Designing a nanobody against a Defence against restriction A C-terminal domain-containing protein

The surface this nanobody covers is a strand and a neighbouring helix of its target, a Defence against restriction A C-terminal domain-containing protein. The target sequence may represent just one domain. All structures and outcomes here are predictions from a model, and none has been checked by experiment.

Target sequence: MIFVPLLHYFKCKNQYSGSEDGMRYLLSPGKRSVPDPDGGEGAQKEEAILTVDIWPDPWALDRTDPALRRKMVFPLTDEGRAAAAEYLSSAYSTDLALWKQRPSILDCEPWSPPPKGEDAESGESK

Starting nanobody (VHH): QVQLQESGGGLVQAGGSLRLSCAASGTEYQFYLMGWYRQAPGKERELVAGITVVGRTNYADSVKGRFTISRDNAKNTVYLQMNSLKPEDTAVYYCAVGYGVGSFREDEFDYWGQGTQVTVSS

Predicted complex (target, then binder):
């Protein structure tokens, strides 16, 4: 089964990276800004979160086609950790064909960002 | 900035069907919770149906067996299929999405649509 560290691990600001049979995942503690109802108009407060990234082998996250990446945010709580574990198990079982597709590094190249300026540009052809 | 685009509302005869859609844009994140709320005049807003990213659902008792919630995670879109509509289903229906992982309480949803009117005539 997919391993997810206990909440204390992330509260100590540790990341965890793992994989399950071709599905790579990264669990990262972090923070996001949310409105503060006690602080008046426009006030913000930080909420502790657990970010989950998943993507298929064989490349690092930033070298994987963005269309193959998935990103989720959960509260950094026991409930959020449990939901993250449930999400990882579900993502794995739902798309087995994607994860078990293990292209040889000899037959593929890592993704690179498009040239600066325009992601929708077709490049050299019109 | 997350934006929600609702569609599918309108006027329908009792016994008829409608399908609501709501697409979220402006984020790279998938949402743990998606759902539909409704508010009839003079009433408090109530949950109609909710669905988690793994497909677990919750329905108001008044719509069980008639309404079906579903989602397409790749499109960040949630749907509500409404069958066997009754005049008491008349309300503004609101799409809601969020990162909360508990129950389908209103405070678990972070973003709300502008609402779409559903009117069921007798």
């Amino acid at each position: 089964m997919i391993f997810v560290p206990l909440l204390h691990y992330f509260k100590c600001k540790n990341q965890y990276s793992g994989s399950e049979d071709g599905m790579r995942y990264l669990l990262s503690p972090g923070k996001r800004s949310v409105p503060d109802p006690d602080g008046g108009e426009g006030a913000q407060k930080e909420e502790a979160i657990l970010t989950v990234d998943i993507w298929p082998d064989p490349w690092a996250l930033d070298r994987t086609d963005p269309a193959l990446r998935r990103k989720m945010v959960f509260p950094l709580t026991d409930e959020g950790r449990a939901a993250a574990a449930e999400y990882l198990s579900s993502a794995y079982s739902t798309d087995l064909a994607l994860w078990k597709q293990r292209p040889s590094i000899l037959d593929c190249e890592p993704w690179s960002p498009p040239p600066k300026g325009e992601d929708a540009e077709s490049g050299e052809s019109k | 900035q997350v934006q929600l685009q609702e569609s599918g509302g309108g006027l329908v005869q009792a016994g008829g069907s409608l399908r609501l859609s709501c697409a979220a844009s402006g984020t790279e994140y998938q949402f743990y919770l998606m759902g539909w709320y409704r508010q009839a005049p003079g009433k408090e807003r109530e949950l109609v149906a909710g669905i988690t990213v793994v497909g677990r659902t919750n329905y108001a008792d008044s719509v069980k067996g008639r309404f079906t919630i579903s989602r397409d995670n790749a499109k960040n879109t949630v749907y509500l299929q409404m069958n066997s509509l009754k005049p008491e289903d008349t309300a503004v229906y609101y799409c809601a999405v969020g990162y909360g992982v508990g129950s389908f309480r209103e405070d678990e949803f972070d973003y709300w649509g502008q609402g779409t009117q559903v009117t069921v005539s007798s």

Residues are numbered sequentially along each chain, not by an antibody scheme. On the target, the strand runs from Arg70 to Pro75, with Arg32 on another strand nearby, and the helix presents Glu79, Ala83, Glu86, Tyr87 and Ser90. The binder's CDR1 loop lies along the strand and reaches across to the helix. CDR2 mainly meets the helix, while CDR3 touches both, as well as the target's Arg32.

Every mutation is in the binder. Each mutant is built on and compared with the baseline, the best design up to that point.

1. Q30E, in CDR1, is predicted to be harmless, with no real gain. The binder's Gln30 makes a backbone-to-backbone hydrogen bond with the target's Lys71, rests against Met72 and hydrogen-bonds to Tyr87. Glutamate has nearly the same shape, keeps all of this and adds a salt bridge to the target's Arg70. An exposed ion pair may only repay the cost of shedding water. The starting design remains the baseline.

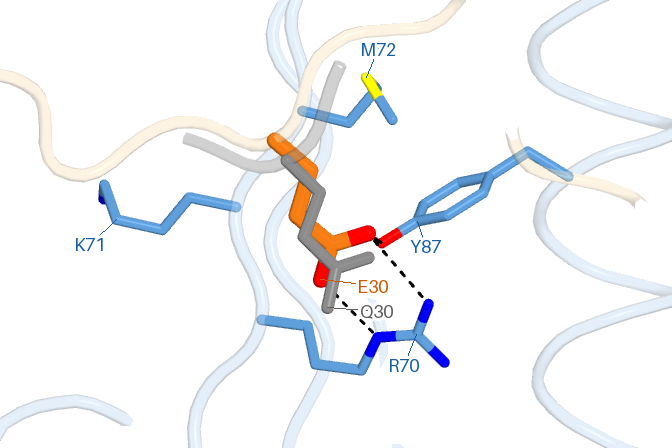
Q30E beside the target's Arg70, Lys71, Met72 and Tyr87, with the old side chain gray, the new one orange and target residues blue. Throughout, dashed lines are the polar contacts of just the one model drawn; a bond that most other predictions lack is treated as absent in the text.

2. Y32N, in CDR1, is expected to enhance affinity. The binder's Tyr32 sits between strand and helix, touching the target's Met72, Phe74 and Ala83 and hydrogen-bonding to Glu86. The smaller asparagine keeps only the Phe74 contact, so the contacts alone do not explain the gain. Perhaps the ring crowds this space and the loop settles better without it. Y32N enters the baseline.

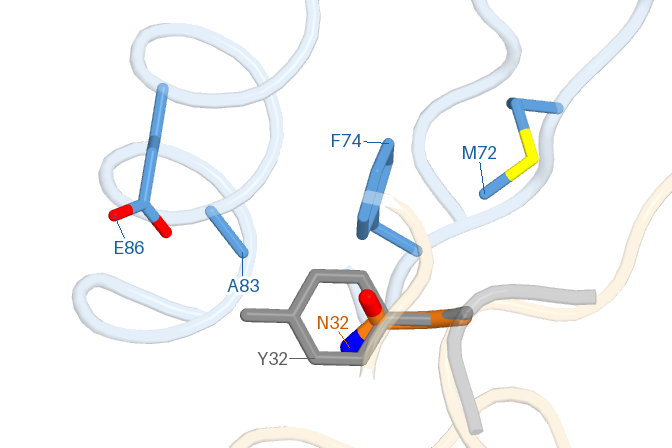
Y32N with the target's Met72, Phe74, Ala83 and Glu86.

3. Y29H, in CDR1, leaves predicted binding about the same. The binder's Tyr29 lies across the target's Lys71, Met72 and Val73. Histidine still offers a flat ring to Lys71 and Val73 but no longer touches Met72. That seems to be enough in this design, but it brings no advantage, and tyrosine stays.

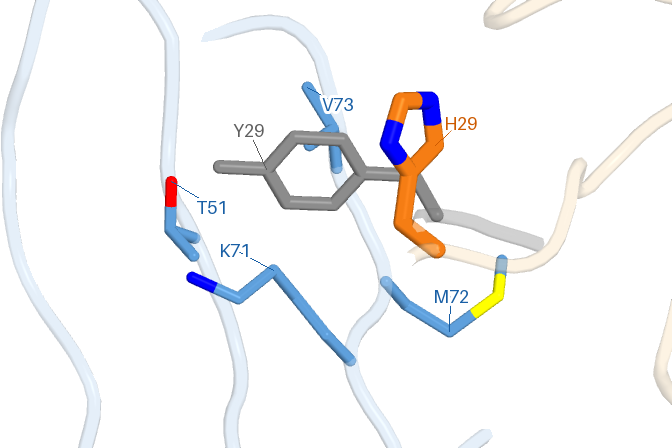
Y29H with the target's Thr51, Lys71, Met72 and Val73.

4. Y99D, in CDR3, is predicted to bind more weakly. The binder's Tyr99 leans on the target's Arg32 and Val73. Aspartate forms a salt bridge with that arginine and still touches Val73, while the binder's Gln30 loses contact with Met72. An aromatic face can cover both an arginine and a nonpolar neighbour, and a small charged group appears to be a poor substitute. The baseline is unchanged.

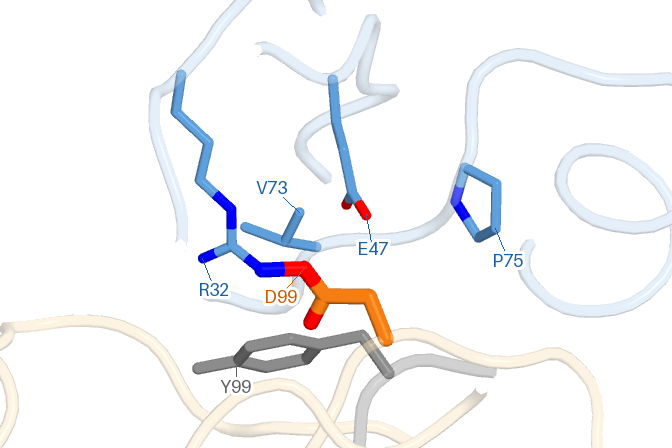
Y99D with the target's Arg32, Glu47, Val73 and Pro75.

5. R56A, in CDR2, has a negative predicted effect. The binder's Arg56 lies against Glu86 on the target's helix and forms a salt bridge with it. Alanine has neither the reach nor the charge and makes no lasting contact with the target. Losing this pairing is the likely cost, so arginine is retained.

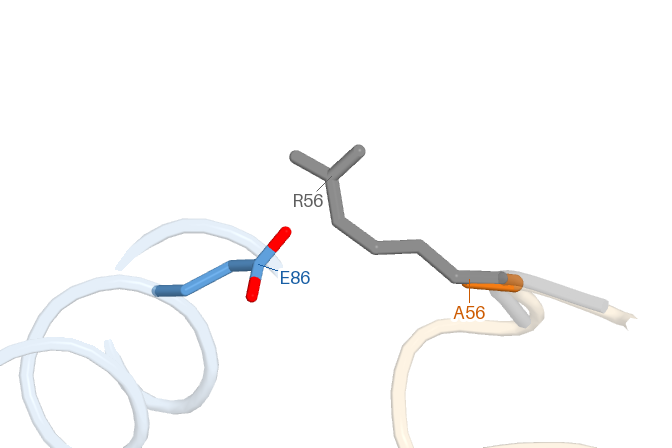
R56A with the target's Glu86.

6. Y99W, in CDR3, is predicted to bind more tightly. Tryptophan touches the same target residues as tyrosine, Arg32 and Val73. The gain may come from the quality of those contacts, since the broader indole ring offers more surface to the arginine's flat, charged end and to the valine's methyl groups. This reading also fits the result with aspartate. The baseline becomes Y32N/Y99W.

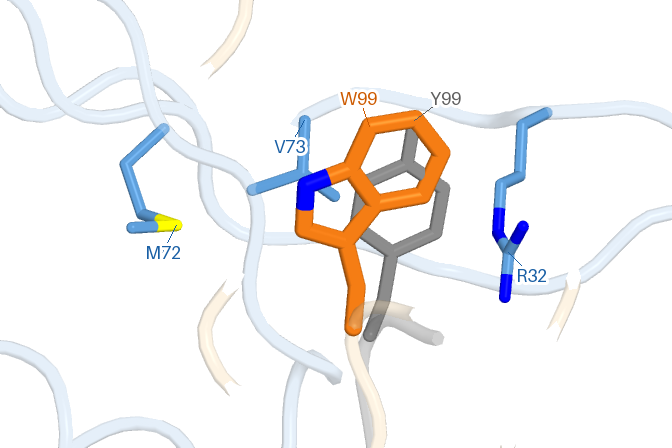
Y99W with the target's Arg32, Met72 and Val73.

7. F31Y, in CDR1, is predicted to be harmful. The binder's Phe31 only grazes the target's Met72, and tyrosine does the same. The difference appears nearby, where the binder's Tyr29 loses its own contact with Met72. Phe31 may help to shape the loop, in a setting that has no good place for an added hydroxyl. Phenylalanine stays.

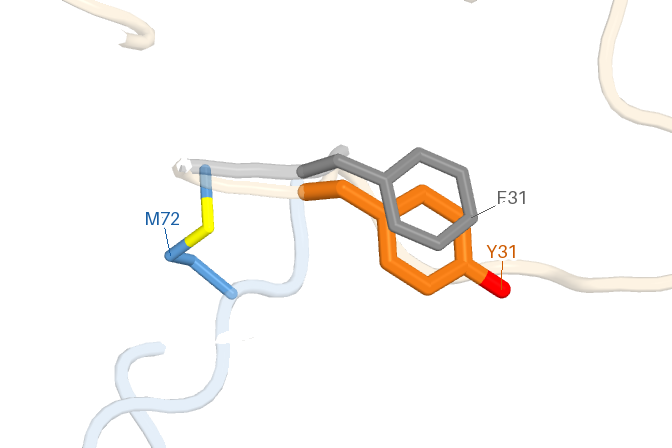
F31Y with the target's Met72.

8. Q30W, in CDR1, is much less likely to bind, by the model. The binder's Gln30 links the target's strand, at Lys71 and Met72, to its helix, at Tyr87. With tryptophan, the model finds no convincing placement for the nanobody, so new contacts cannot be read. A site that accepts slender glutamine and glutamate probably lacks room for a rigid double ring. The mutant is dropped.

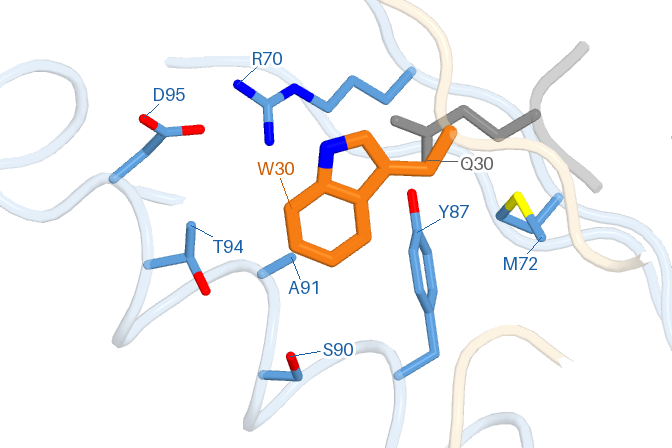
Q30W with the target's Arg70, Met72, Tyr87, Ser90, Ala91, Thr94 and Asp95.

9. E28R, in CDR1, is expected to reduce affinity sharply. The binder's Glu28 rests against the target's Lys71, and with arginine the arrangement of the complex becomes uncertain. The mutation replaces a negative charge with a longer, positive side chain next to a basic stretch of the target. Repulsion is a plausible cause, although Glu28 forms no salt bridge in the model. The baseline keeps glutamate.

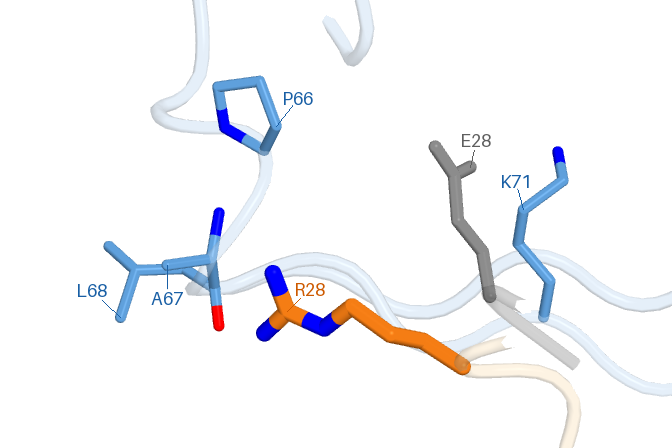
E28R, laid onto the earlier design's pose, with the target's Pro66, Ala67, Leu68 and Lys71.

10. Y29D, in CDR1, has a strongly negative predicted effect. Aspartate gains salt bridges to the target's Arg32 and Lys71 but gives up the close fit of the tyrosine ring against Lys71, Met72 and Val73. As at binder position 99, matching the charge of a basic neighbour does not seem to make up for lost ring surface. Tyr29 remains.

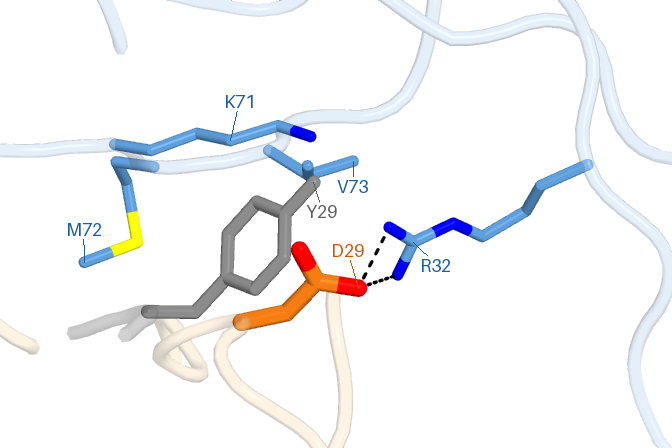
Y29D with the target's Arg32, Lys71, Met72 and Val73.

11. F31D, in CDR1, is predicted to bind far more weakly. Aspartate, like phenylalanine, scarcely meets the target's Met72, but contacts shift elsewhere. The binder's Tyr29 leaves Met72, and its Gln30 loses the hydrogen bond to Tyr87. Its Trp99 picks up the target's Glu47, Ile49 and Pro75, which does not compensate. The pattern suggests that CDR1 is displaced once its hydrophobic support is gone. The mutation is not kept.

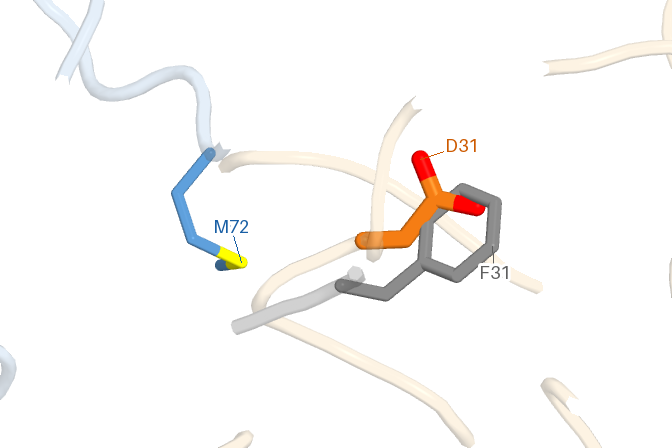
F31D with the target's Met72.

12. W99L, in CDR3, is less likely to bind, by the model. Leucine still touches the target's Arg32 and Val73, but it is smaller than tryptophan and has no aromatic face. In CDR1, the binder's Tyr29 loses Met72 and its Gln30 loses the hydrogen bond to Tyr87. Hydrophobicity alone seems insufficient here, and the large ring may also steady the neighbouring loop. Trp99 stays.

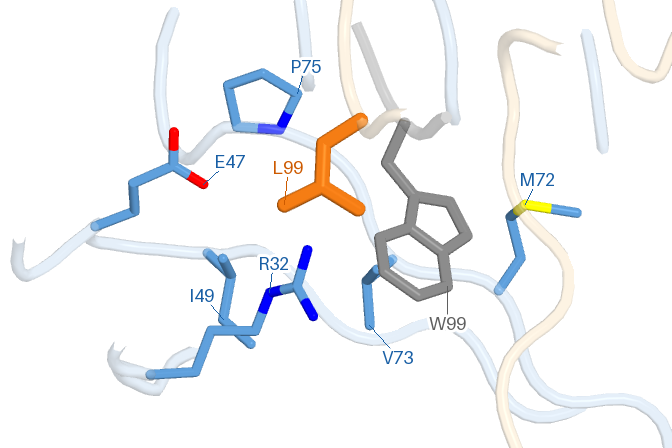
W99L with the target's Arg32, Glu47, Ile49, Met72, Val73 and Pro75.

13. V54H, in CDR2, is predicted to be very harmful. The binder's Val54 sits against Glu86 and Ser90 on the target's helix. The histidine mutant yields no reliable model of the complex, so any explanation is tentative. A compact, nonpolar side chain may nestle against the helix where a larger, polar ring cannot. The baseline stands.

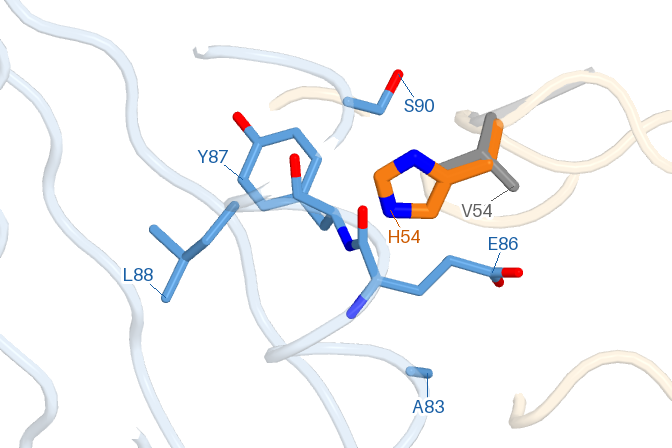
V54H, laid onto the earlier design's pose, with the target's Ala83, Glu86, Tyr87, Leu88 and Ser90.

14. F31N, in CDR1, is expected to reduce affinity greatly. Asparagine also makes only glancing contact with the target's Met72. Again the binder's Tyr29 loses Met72, and its Gln30 no longer hydrogen-bonds to Tyr87. New contacts, from the binder's Val54 to the target's Tyr87 and from its Tyr111 to Pro35, do not offset this. Since asparagine is neutral, charge alone is unlikely to explain the aspartate result, and the missing ring is the common factor. Phe31 is retained.

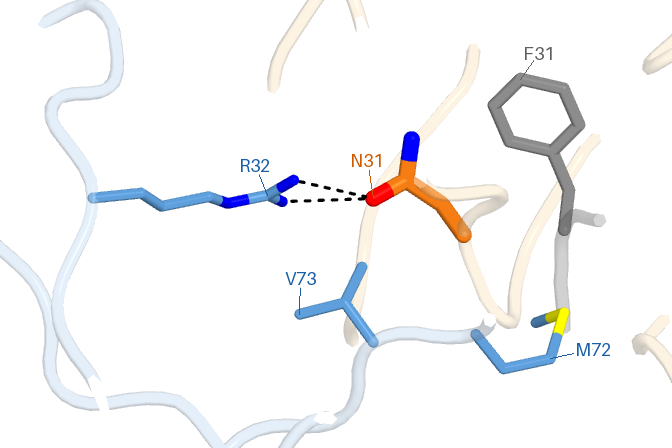
F31N with the target's Arg32, Met72 and Val73.

15. F31P, in CDR1, is far less likely to bind, by the model. In place of phenylalanine's light touch on the target's Met72, there is no trustworthy bound structure to inspect. Proline removes the aromatic ring and restricts the backbone, right beside the binder's Gln30 and its backbone hydrogen bond to the target's Lys71. Either change could distort the loop. The baseline does not change.

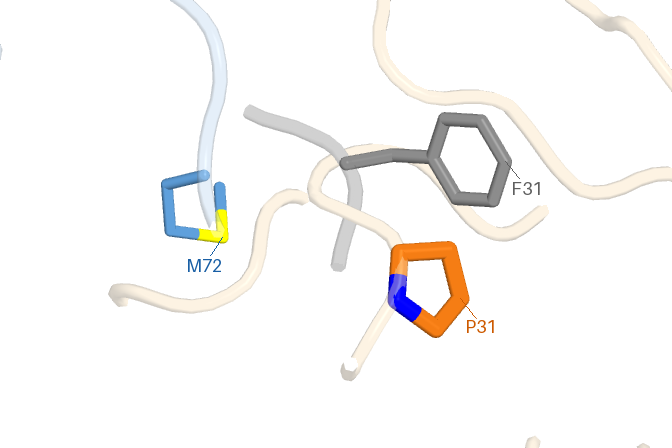
F31P with the target's Met72.

16. E28Y, in CDR1, has a large negative predicted effect. Glutamate touches only the target's Lys71, whereas tyrosine spreads over Arg69, Arg70 and Lys71. The binder's Gln30 gains contact with Arg70, but both it and Tyr29 lose Met72, as though the loop were drawn toward the basic stretch. Tyrosine and arginine both add bulk and remove the negative charge, and either could account for their results. Glu28 stays.

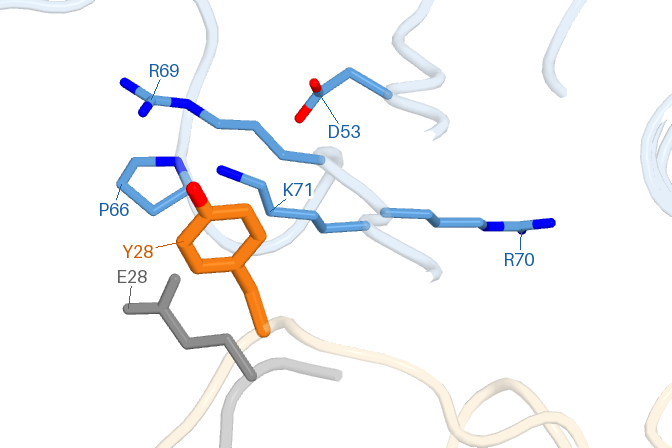
E28Y with the target's Asp53, Pro66, Arg69, Arg70 and Lys71.

17. Y29H, in CDR1, is predicted to bind much more weakly on the Y32N/Y99W baseline. As in mutant 3, histidine keeps the target's Lys71 and Val73 and loses Met72, so the contacts do not explain why the outcome differs. The only sequence difference from that mutant is Trp99, which shares the target's Val73 with binder position 29. The two rings may depend on each other for a good fit. Tyrosine is kept.

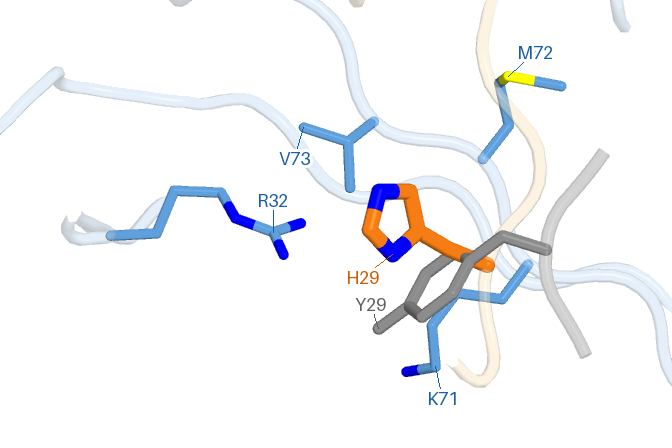
Y29H with the target's Arg32, Lys71, Met72 and Val73.

18. Q30E, in CDR1, has a positive predicted effect on the Y32N/Y99W baseline. Glutamate preserves glutamine's backbone hydrogen bond to the target's Lys71, its contact with Met72 and its hydrogen bond to Tyr87. It adds the Arg70 salt bridge seen in mutant 1 and now also presses against Tyr87. The intervening mutations may seat the loop so that the charge becomes useful, although their separate roles cannot be told apart. Q30E joins the baseline.

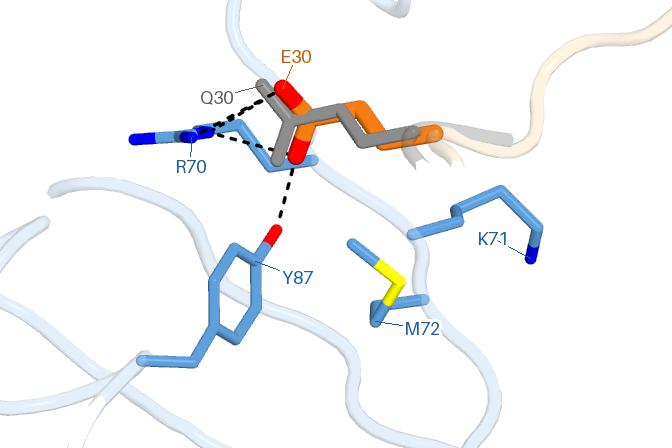
Q30E with the target's Arg70, Lys71, Met72 and Tyr87.

The best design overall is Q30E/Y32N/Y99W. It is predicted to bind far more tightly than the starting nanobody, and the model is confident about its interface.

Final nanobody: QVQLQESGGGLVQAGGSLRLSCAASGTEYEFNLMGWYRQAPGKERELVAGITVVGRTNYADSVKGRFTISRDNAKNTVYLQMNSLKPEDTAVYYCAVGWGVGSFREDEFDYWGQGTQVTVSS

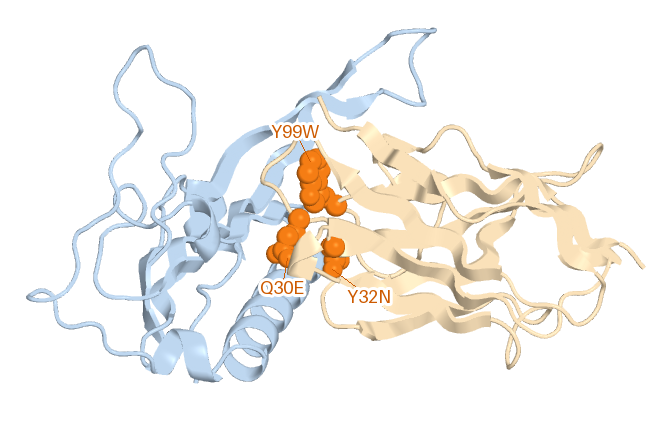
The whole final complex, with the target pale blue, the binder pale orange and the side chains that differ from the start as orange spheres.

The predictions favor a binder whose CDR1 lies closely along the target's strand, with tyrosine at position 29 covering Lys71, Met72 and Val73. Position 30 suits a slender hydrogen-bonding residue, best of all a glutamate that reaches both Arg70 and Tyr87. At binder position 32, asparagine is preferred to tyrosine and touches Met72 and Phe74 in the final model. Glutamate at 28 and phenylalanine at 31 are favored over every replacement tried, even though Phe31 hardly meets the target.

Against the target's helix, the model favors a compact valine at binder position 54 and an arginine at 56 to pair with Glu86. In CDR3, position 99 calls for a large aromatic ring, preferably tryptophan, over the target's Arg32 and Val73. The binder's Val53, Val101 and Asp110 also make contacts, the last a salt bridge to the target's Arg32, but alternatives are untested.

The predictions argue against trading the rings at 29 or 99 for salt bridges, adding bulk at 28, 30 or 54, and putting a polar residue or proline at 31. Extra contacts are a poor guide when they come with CDR1 slipping off the target's Met72. Finally, a mutation that is neutral in one design can be predicted to help or harm in another, so it deserves a fresh look when the baseline changes.